Researcher: The target is the transcription regulator PadR N-terminal domain-containing protein.

Target sequence: MKKRKTNEKIEEEIKISERWIRSFTELYALLFFKANPDSSGYDICKFVESEYGFKISYSRIYPLLNELERKGIISVKEDTSKYPPKRVYRLTSRGIKKINQYRDVFLRFLEEI

Starting binder sequence: MTLEEKTERALRKLREALKILDKAEKAYEDGVKNPDVPEDDKELYRLIIKLIKTMKKATRFFIGATKALAKYIEENN

Backbone model:
């Protein structure tokens, strides 16, 4: 009983830690699209690896982009200028508000530490 | 303090957090290798090691986010 509850708690903490990684990945995508409108999910992964030295898998980035599109935080269009066509994204006004929410939390964090 | 100074202080603290997590991970890894530790406890240690690895990854992402947000604030002031 106690050992099973302890394992379940640790497993939940792992899930919460993974949600933090997703939130930071979301922020990277939003900031990238603000500076680079009409870019792809591939462009984000390449930029993050070159700038910050860590890799974001496609299996992580594309479900995130689909969720952000569904929420109206980013918009998508099909770029047919080259074959095969690709999905490109840009930030919406709701997306800018989201960045500013991250900014406000970050400024609070900087004050506390 | 300036934004730059606050940002560097935050980065130092996050890097210190990574070092603390590294030490904790090694302690649990040593526990897994210790023949005097019951197997049920080793199973728990392996789970805790997975948690620590995930937290280290989250902290590395947070370091990058700190740099990215500091840059965004400077560019949009």
């Amino acid at each position: 009983m106690k050992k099973r509850k302890t394992n379940e708690k640790i497993e939940e903490e792992i899930k919460i830690s993974e949600r933090w990684i997703r939130s930071f990945t979301e922020l990277y995508a939003l900031l990238f699209f603000k500076a680079n409108p009409d870019s792809s999910g591939y462009d984000i992964c390449k930029f993050v690896e070159s700038e910050y030295g860590f890799k974001i898998s496609y299996s992580r980035i594309y479900p995130l982009l689909n969720e952000l599109e569904r929420k109206g935080i980013i918009s998508v269009k099909e770029d047919t200028s080259k074959y095969p066509p690709k999905r490109v994204y840009r930030l919406t006004s709701r997306g800018i508000k989201k960045i500013n929410q991250y900014r406000d939390v970050f400024l609070r964090f900087l004050e506390e530490i | 303090m300036t934004l730059e100074e606050k940002t560097e202080r935050a980065l130092r603290k996050l890097r210190e957090a990574l070092k603390i997590l590294d030490k904790a991970e090694k302690a649990y890894e040593d526990g897994v290798k210790n023949p005097d530790v019951p197997e049920d406890d080793k199973e728990l240690y392996r789970l805790i090691i997975k948690l620590i690895k995930t937290m280290k990854k989250a902290t590395r992402f947070f370091i990058g986010a700190t740099k990215a947000l500091a840059k965004y604030i400077e560019e949009n002031n």

Modeller: All the structures and binding outcomes we discuss are computed predictions, not measurements.

Researcher: The first mutant changes threonine 66 to phenylalanine and alanine 68 to valine, in the binder's second helix. Thr66 rests against the target's Phe106, while Ala68 only grazes its Leu31 and Tyr52. Does the pair do anything to binding?

Modeller: Yes, it weakens predicted binding, so the starting design remains our reference, the best so far. Phe66 adds target Phe109 and Leu110, and Val68 meets Tyr28, Leu31 and Tyr52. However, the binder's Arg9 and Lys13 lose target Ile113, and Arg9 loses its hydrogen bond to the Leu110 backbone. The added bulk may displace the first helix.

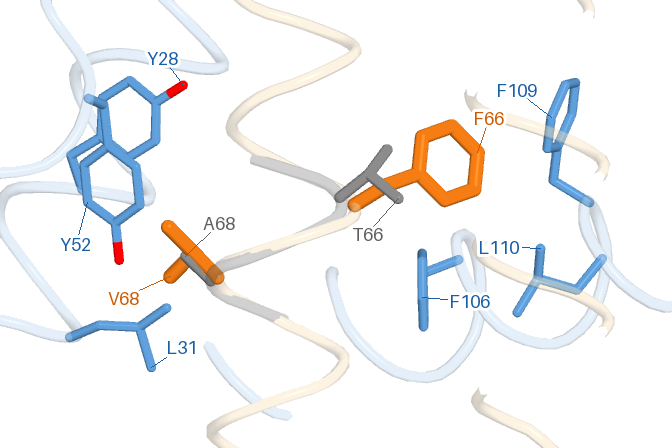
Alanine 68 to valine and threonine 66 to phenylalanine, with old side chains gray, new ones orange, and target residues including Tyr28, Tyr52, Phe106 and Phe109 blue. Only one of the repeated predictions is pictured each time, with dashes for its possible hydrogen bonds; the text goes by what most predictions agree on, which may be fewer bonds.

Researcher: Take lysine 50 to tyrosine with threonine 66 to leucine. The original second-helix residues touch target Ile14 and Phe106, respectively. Is binding preserved?

Modeller: No, it's predicted to be reduced, and neither replacement is kept. Both new side chains retain those partners, but binder Arg9 again loses target Leu110 and Ile113. Enlarging position 66 is a shared suspect, though neither mutant isolates it.

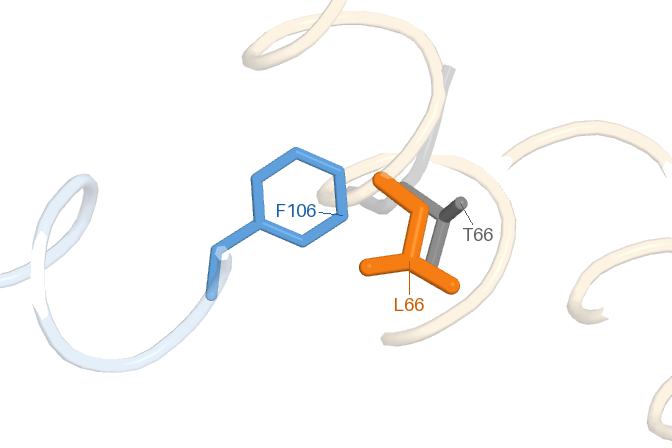
Threonine 66 to leucine, beside target Phe106.

Researcher: Binder Leu44, early in the second helix, lies against target Thr6. Does changing leucine 44 to glutamine make a weaker binder?

Modeller: Not weaker, just about equivalent in the prediction, so the reference stands. Gln44 hydrogen-bonds to target Asn7, while binder Asp40 loses its packing and salt bridge with target Lys3. The gain and loss may cancel.

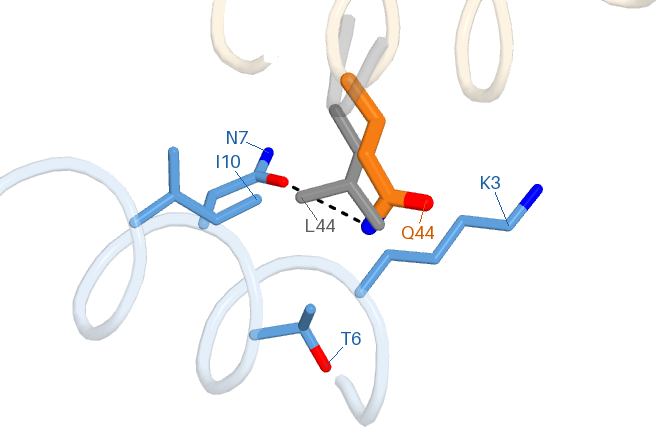
Leucine 44 to glutamine, with target Lys3, Thr6, Asn7 and Ile10.

Researcher: In the reference, that Asp40 leans on target Lys3 and pairs with its charge. Describe the change in predicted affinity from aspartate 40 to tyrosine.

Modeller: Predicted affinity holds steady, and the reference is unchanged. Tyr40 still touches Lys3 but cannot form the salt bridge, suggesting that this charge pair is dispensable.

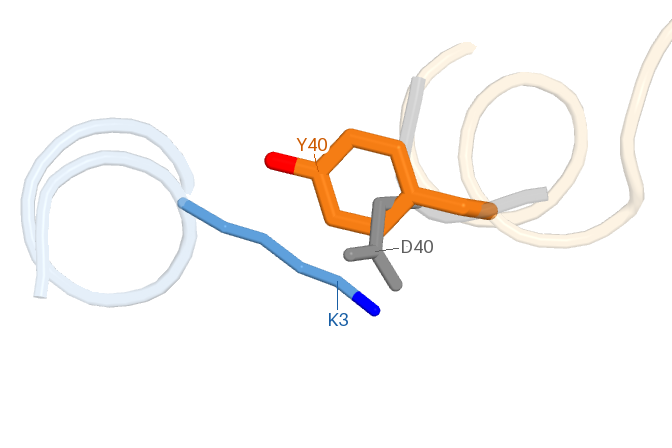
Aspartate 40 to tyrosine, next to target Lys3.

Researcher: The second helix's Ala65 nestles against target Phe24 and Tyr28, with a backbone hydrogen bond to Tyr28. Does alanine 65 to lysine improve complementarity?

Modeller: No, predicted binding worsens greatly, so alanine stays. The mutant cannot be placed reliably on the target, leaving no new contacts to interpret. A long, charged side chain probably cannot fit where a methyl group sits against aromatic rings.

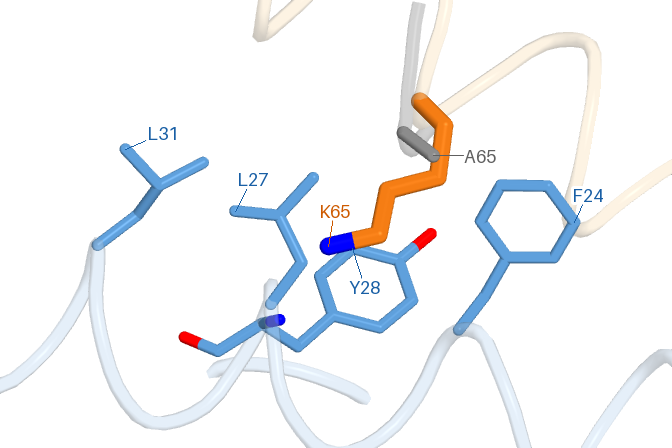
Alanine 65 to lysine, with target Phe24, Leu27, Tyr28 and Leu31.

Researcher: Another second-helix mutant combines glutamate 43 to arginine, leucine 47 to phenylalanine and phenylalanine 61 to isoleucine. Glu43 has no lasting target partner, Leu47 touches Asn7, Ile10 and Glu11, and Phe61 touches Ile21, Phe24, Tyr28 and Phe54, its backbone bonding to Tyr28. Does this mutant hold on as well as before?

Modeller: No, it's expected to hold on less well, and is set aside. Arg43 finds no steady partner, Phe47 keeps only target Asn7, and Ile61 keeps only Phe24 and Phe54. The backbone hydrogen bonds from binder positions 61 and 65 to Tyr28 also disappear. Poorer packing at either 47 or 61 could be responsible.

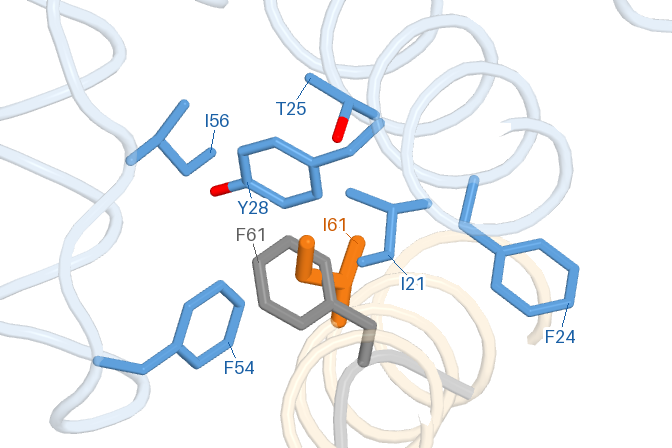
Phenylalanine 61 to isoleucine, among target residues including Ile21, Phe24, Tyr28 and Phe54.

Researcher: In the binder's first helix, Leu3 just brushes target Leu110. Does leucine 3 to phenylalanine affect binding at all?

Modeller: Not really, it's predicted to be neutral, so the reference stands. The ring lies against target Phe106 and Leu110, but binder Ala10 loses target Ile113, which may offset the gain.

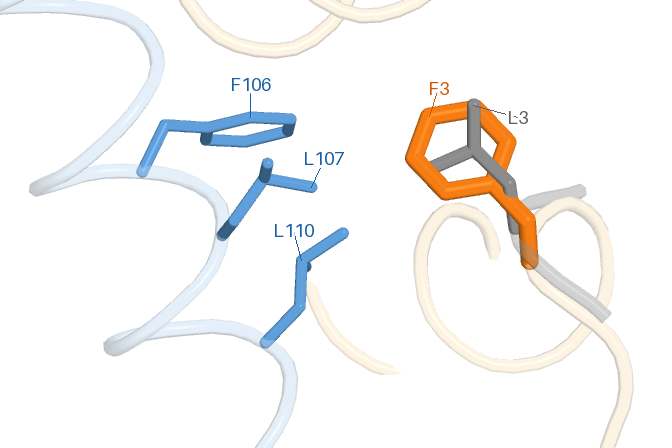
Leucine 3 to phenylalanine, near target Phe106, Leu107 and Leu110.

Researcher: Consider leucine 51 to glutamine, threonine 54 to phenylalanine and alanine 68 to serine, all in the second helix. Leu51 contacts target Ile10, Glu13 and Ile14, Thr54 contacts Ser17 and Glu18, and Ala68 skims Leu31 and Tyr52. Is binding preserved?

Modeller: No, predicted binding is sharply reduced, and none is kept. Gln51 retains the same neighbours, Phe54 meets target Ile14 and Glu18, and Ser68 hydrogen-bonds to Tyr52. These contacts don't explain so large a drop, although a ring may be too bulky at 54.

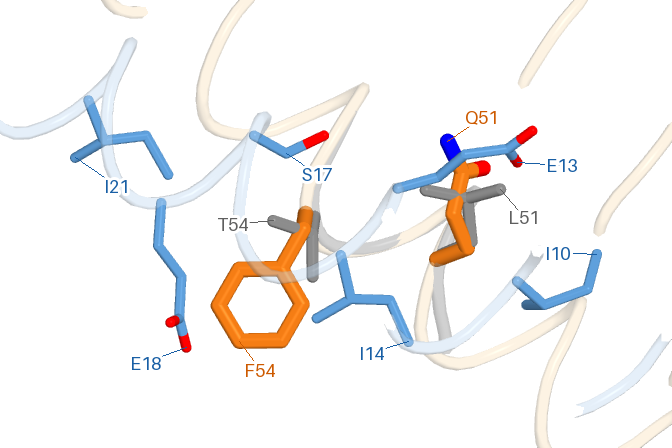
Leucine 51 to glutamine and threonine 54 to phenylalanine, with target residues including Glu13, Ile14, Ser17 and Glu18.

Researcher: At that same site against target Ile10, Glu13 and Ile14, does leucine 51 to asparagine alone make a weaker binder?

Modeller: Not weaker; it's predicted to be stronger, in fact, and becomes the reference. Asn51 stays against the isoleucines and hydrogen-bonds to Glu13, while binder Thr54 gains contact with Ile14. In this design, a short amide may suit a patch that mixes hydrocarbon with negative charge.

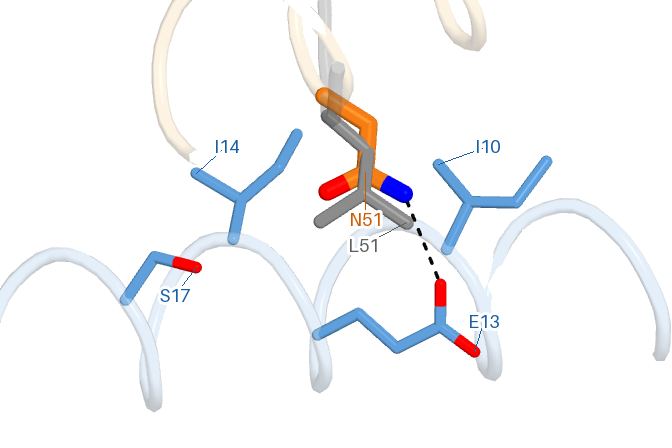
Leucine 51 to asparagine, with target Ile10, Glu13, Ile14 and Ser17.

Researcher: Now come asparagine 51 to valine, threonine 66 to leucine and leucine 69 to tyrosine. Asn51 has the contacts you just gave; farther along the helix, Thr66 touches target Phe106, and Leu69 touches Leu27 and Phe106. Is complementarity improved?

Modeller: No, modelled binding worsens severely, and the reference stays. Val51 cannot hydrogen-bond to Glu13, and Leu66 still meets Phe106. Tyr69 leaves Leu27, lying against target Arg103 and Phe106 and bonding to the Arg103 backbone, while binder Tyr72 loses its hydrogen bond to target Asn100. Crowding and lost polar contacts may both contribute.

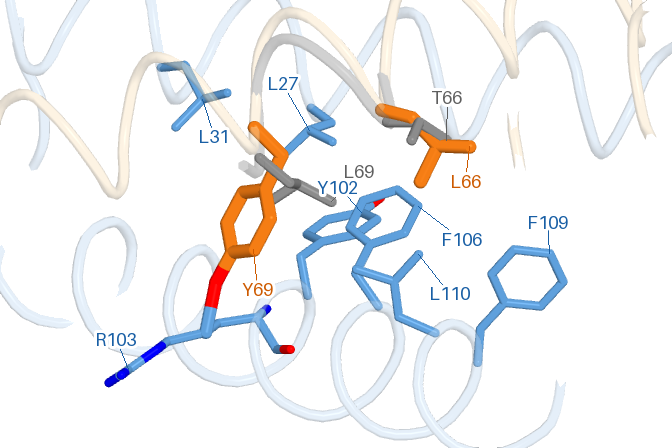
Leucine 69 to tyrosine and threonine 66 to leucine, near target residues including Leu27, Arg103 and Phe106.

Researcher: The second helix's Phe62 sits against target Phe24 and Phe109. With phenylalanine 62 to valine, does the binder still hold on as well?

Modeller: No, it's predicted to hold on less well, so valine is dropped. Val62 reaches Phe24 but not Phe109. That loss may not be the cause, since valine also branches close to the backbone, which helices tend to disfavor.

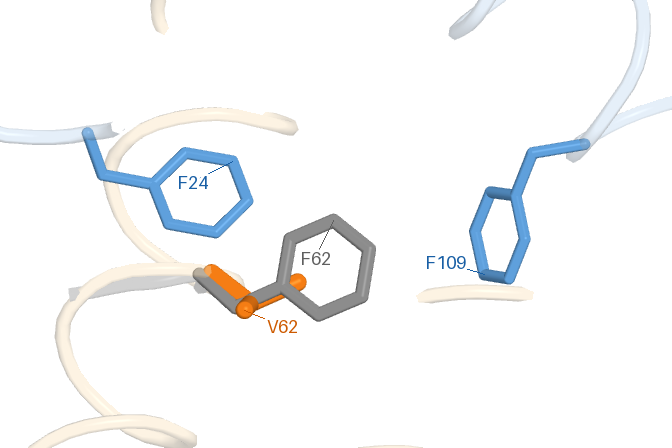
Phenylalanine 62 to valine, beside target Phe24 and Phe109.

Researcher: On the same helix, Leu47 touches target Asn7, Ile10 and Glu11, and Ala68 hardly reaches Leu31 and Tyr52. Does leucine 47 to tyrosine with alanine 68 to phenylalanine do anything to binding?

Modeller: Yes, it weakens computed binding, and neither is carried forward. Tyr47 keeps the same partners, while Phe68 spreads across the target's Tyr28, Leu31, Phe32, Phe47 and Tyr52. Binder Tyr72, however, loses target Lys34 and its bond to Asn100. The ring at 68 may gain its contacts by unseating that neighbour.

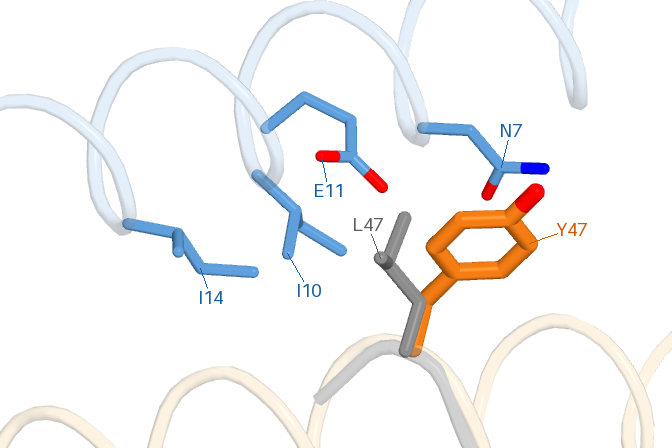
Leucine 47 to tyrosine, with target Asn7, Ile10, Glu11 and Ile14.

Researcher: Return to binder Phe62, against target Phe24 and Phe109. Is binding preserved with phenylalanine 62 to threonine?

Modeller: No, it's greatly reduced in the prediction, so the reference stands. Thr62 touches only Phe24, and binder Ala10 also loses Phe109. A short, branched, polar residue here may disturb how both helices sit on the target.

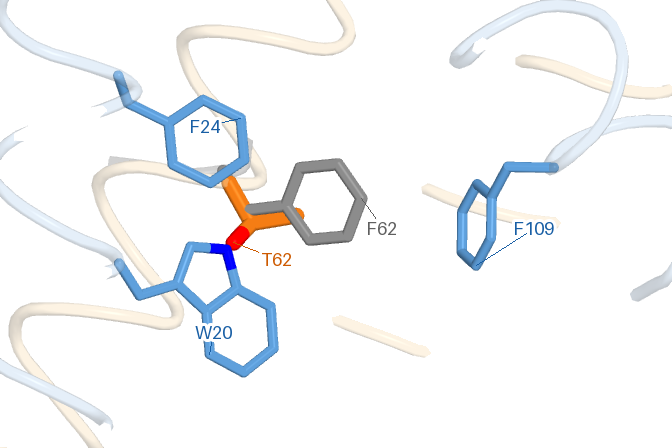
Phenylalanine 62 to threonine, with target Trp20, Phe24 and Phe109.

Researcher: Binder Asn51 bonds to target Glu13 beside Ile10 and Ile14, and Phe62 still meets Phe24 and Phe109. Do asparagine 51 to glutamate and phenylalanine 62 to tyrosine together make a weaker binder?

Modeller: Yes, a much weaker one by prediction, and both are discarded. Glu51 keeps the isoleucines but brings a negative charge close to Glu13. Tyr62 keeps its aromatic partners, yet binder Ala10 loses Phe109. Charge repulsion is a plausible cause, as is a poorly accommodated hydroxyl.

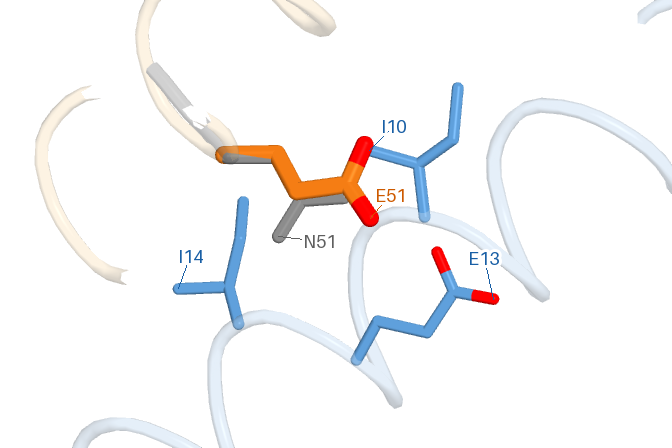
Asparagine 51 to glutamate, near target Ile10, Glu13 and Ile14.

Researcher: In the current reference, the first helix's Leu3 lightly brushes target Leu107 and Leu110. Describe the change in predicted affinity from leucine 3 to phenylalanine here.

Modeller: Predicted affinity holds steady, leaving the reference as it is. Phe3 settles against target Phe106, Leu107 and Leu110, but covering more of this hydrophobic patch seems insufficient by itself.

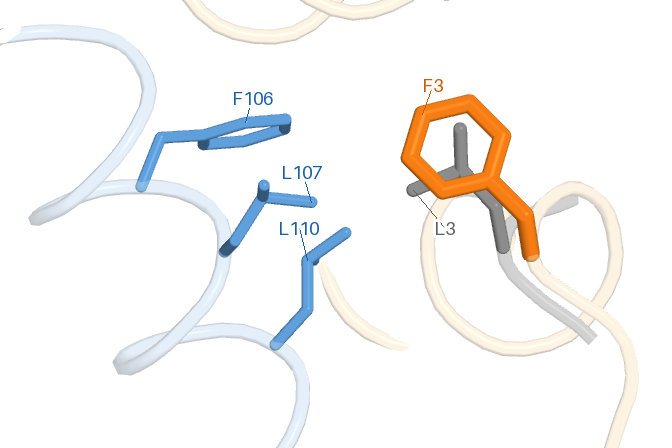
Leucine 3 to phenylalanine, with target Phe106, Leu107 and Leu110.

Researcher: Now pair leucine 3 to phenylalanine with phenylalanine 62 to glutamine. As before, Leu3 grazes target Leu107 and Leu110, and Phe62 rests on Phe24 and Phe109. Does this improve complementarity?

Modeller: Yes, predicted binding improves, and both enter the reference. Phe3 covers target Phe106, Leu107 and Leu110, Gln62 touches only Phe24, and binder Lys6 gains packing against target Glu111. Since Phe3 alone is neutral, glutamine appears to make the difference, at least alongside it. The contacts don't explain why. Perhaps its flexible, helix-friendly side chain allows a fit that rigid rings and short, branched residues do not.

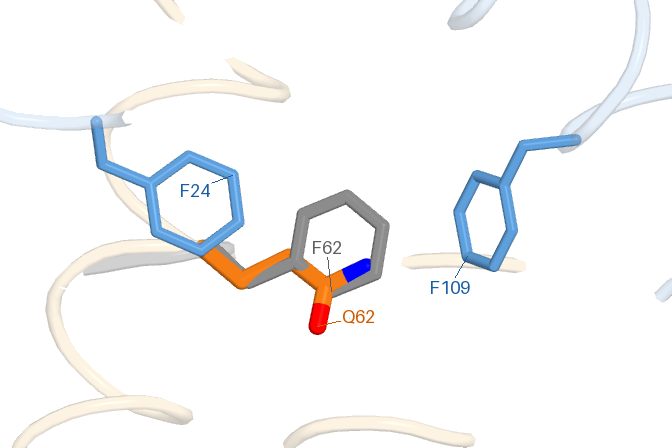
Phenylalanine 62 to glutamine, beside target Phe24 and Phe109.

Researcher: Take methionine 55 to arginine, isoleucine 73 to threonine and glutamate 74 to leucine, in the second helix. Met55 skims target Ser17, Ile73 lies against Arg103, Phe106 and Leu107, and Glu74 has no consistent target contact. Does this mutant hold on as well as before?

Modeller: Yes, and even better according to the prediction, so it becomes the reference. Arg55 and Thr73 only graze the old partners, and Leu74 finds no steady one. The gains lie elsewhere: binder Leu14 meets target Phe109, Ala58 meets Ser17, and Leu69 meets Tyr102. The helices may settle differently, but no single replacement can be credited.

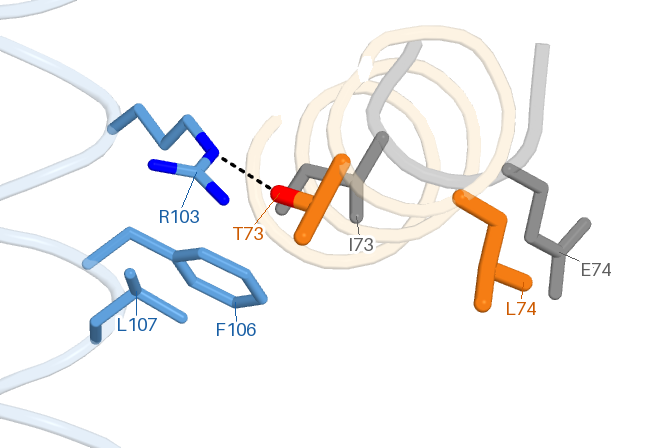
Isoleucine 73 to threonine and glutamate 74 to leucine, with target Arg103, Phe106 and Leu107.

Researcher: Binder Asn51 still touches target Ile10 and Ile14 and hydrogen-bonds to Glu13. Does reverting asparagine 51 to leucine do anything to binding?

Modeller: Not really, it's computed to be neutral, so asparagine stays. Leu51 contacts the same residues without the hydrogen bond, and binder Asn76 loses its bond to target Lys34. The earlier advantage of Asn51 apparently depends on the rest of the design.

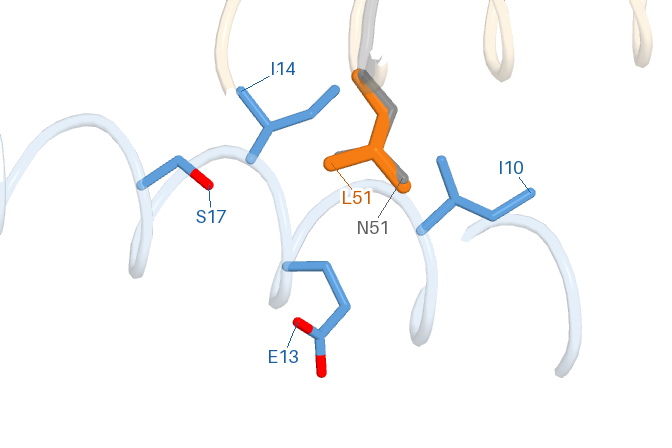
Asparagine 51 to leucine, with target Ile10, Glu13, Ile14 and Ser17.

Researcher: Which design is best overall?

Modeller: The one carrying leucine 3 to phenylalanine, leucine 51 to asparagine, methionine 55 to arginine, phenylalanine 62 to glutamine, isoleucine 73 to threonine and glutamate 74 to leucine. Its predicted binding is far better than the starting design's, and its interface is modelled with confidence.

Final sequence: MTFEEKTERALRKLREALKILDKAEKAYEDGVKNPDVPEDDKELYRLIIKNIKTRKKATRFQIGATKALAKYTLENN

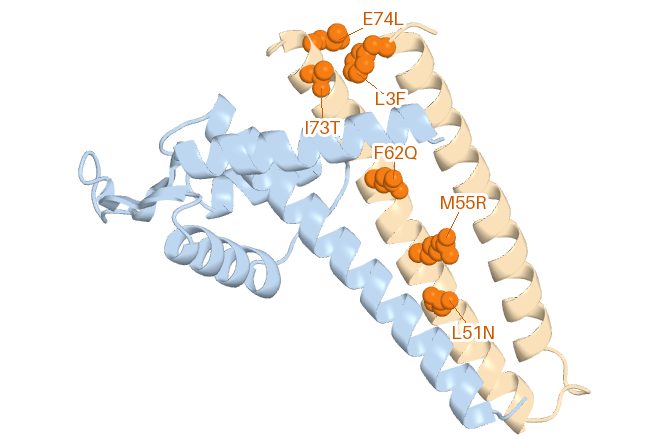
The whole final complex, with the target pale blue, the binder pale orange, and side chains that differ from the start as orange spheres.

Researcher: What does this target want from a binder?

Modeller: The predictions favor a long helix fitted closely to its hydrophobic face. At the centre, the binder's aromatic Phe61 and small Ala65 meet target Phe24 and Tyr28. Farther along, hydrophobic Leu69 meets target Leu27 and Phe106, and Tyr72 offers a ring to Leu31 and a hydrogen bond to Asn100. Toward the other end, binder Leu47 and asparagine or leucine at 51 cover target Ile10. Glutamine is favored at 62 when paired with Phe3, and the first helix covers target Phe106 through Ile113, with binder Lys6 forming a salt bridge to Glu111. Binder positions 40 and 44 appear tolerant.

The predictions disfavor lysine at 65 and valine or threonine at 62. Combined mutants also argue, less directly, against negative charge at 51 and extra bulk at 54, 66, 68 or 69. A larger side chain can add contacts while costing others nearby, so the seating of both helices appears to matter more than how much any one residue touches.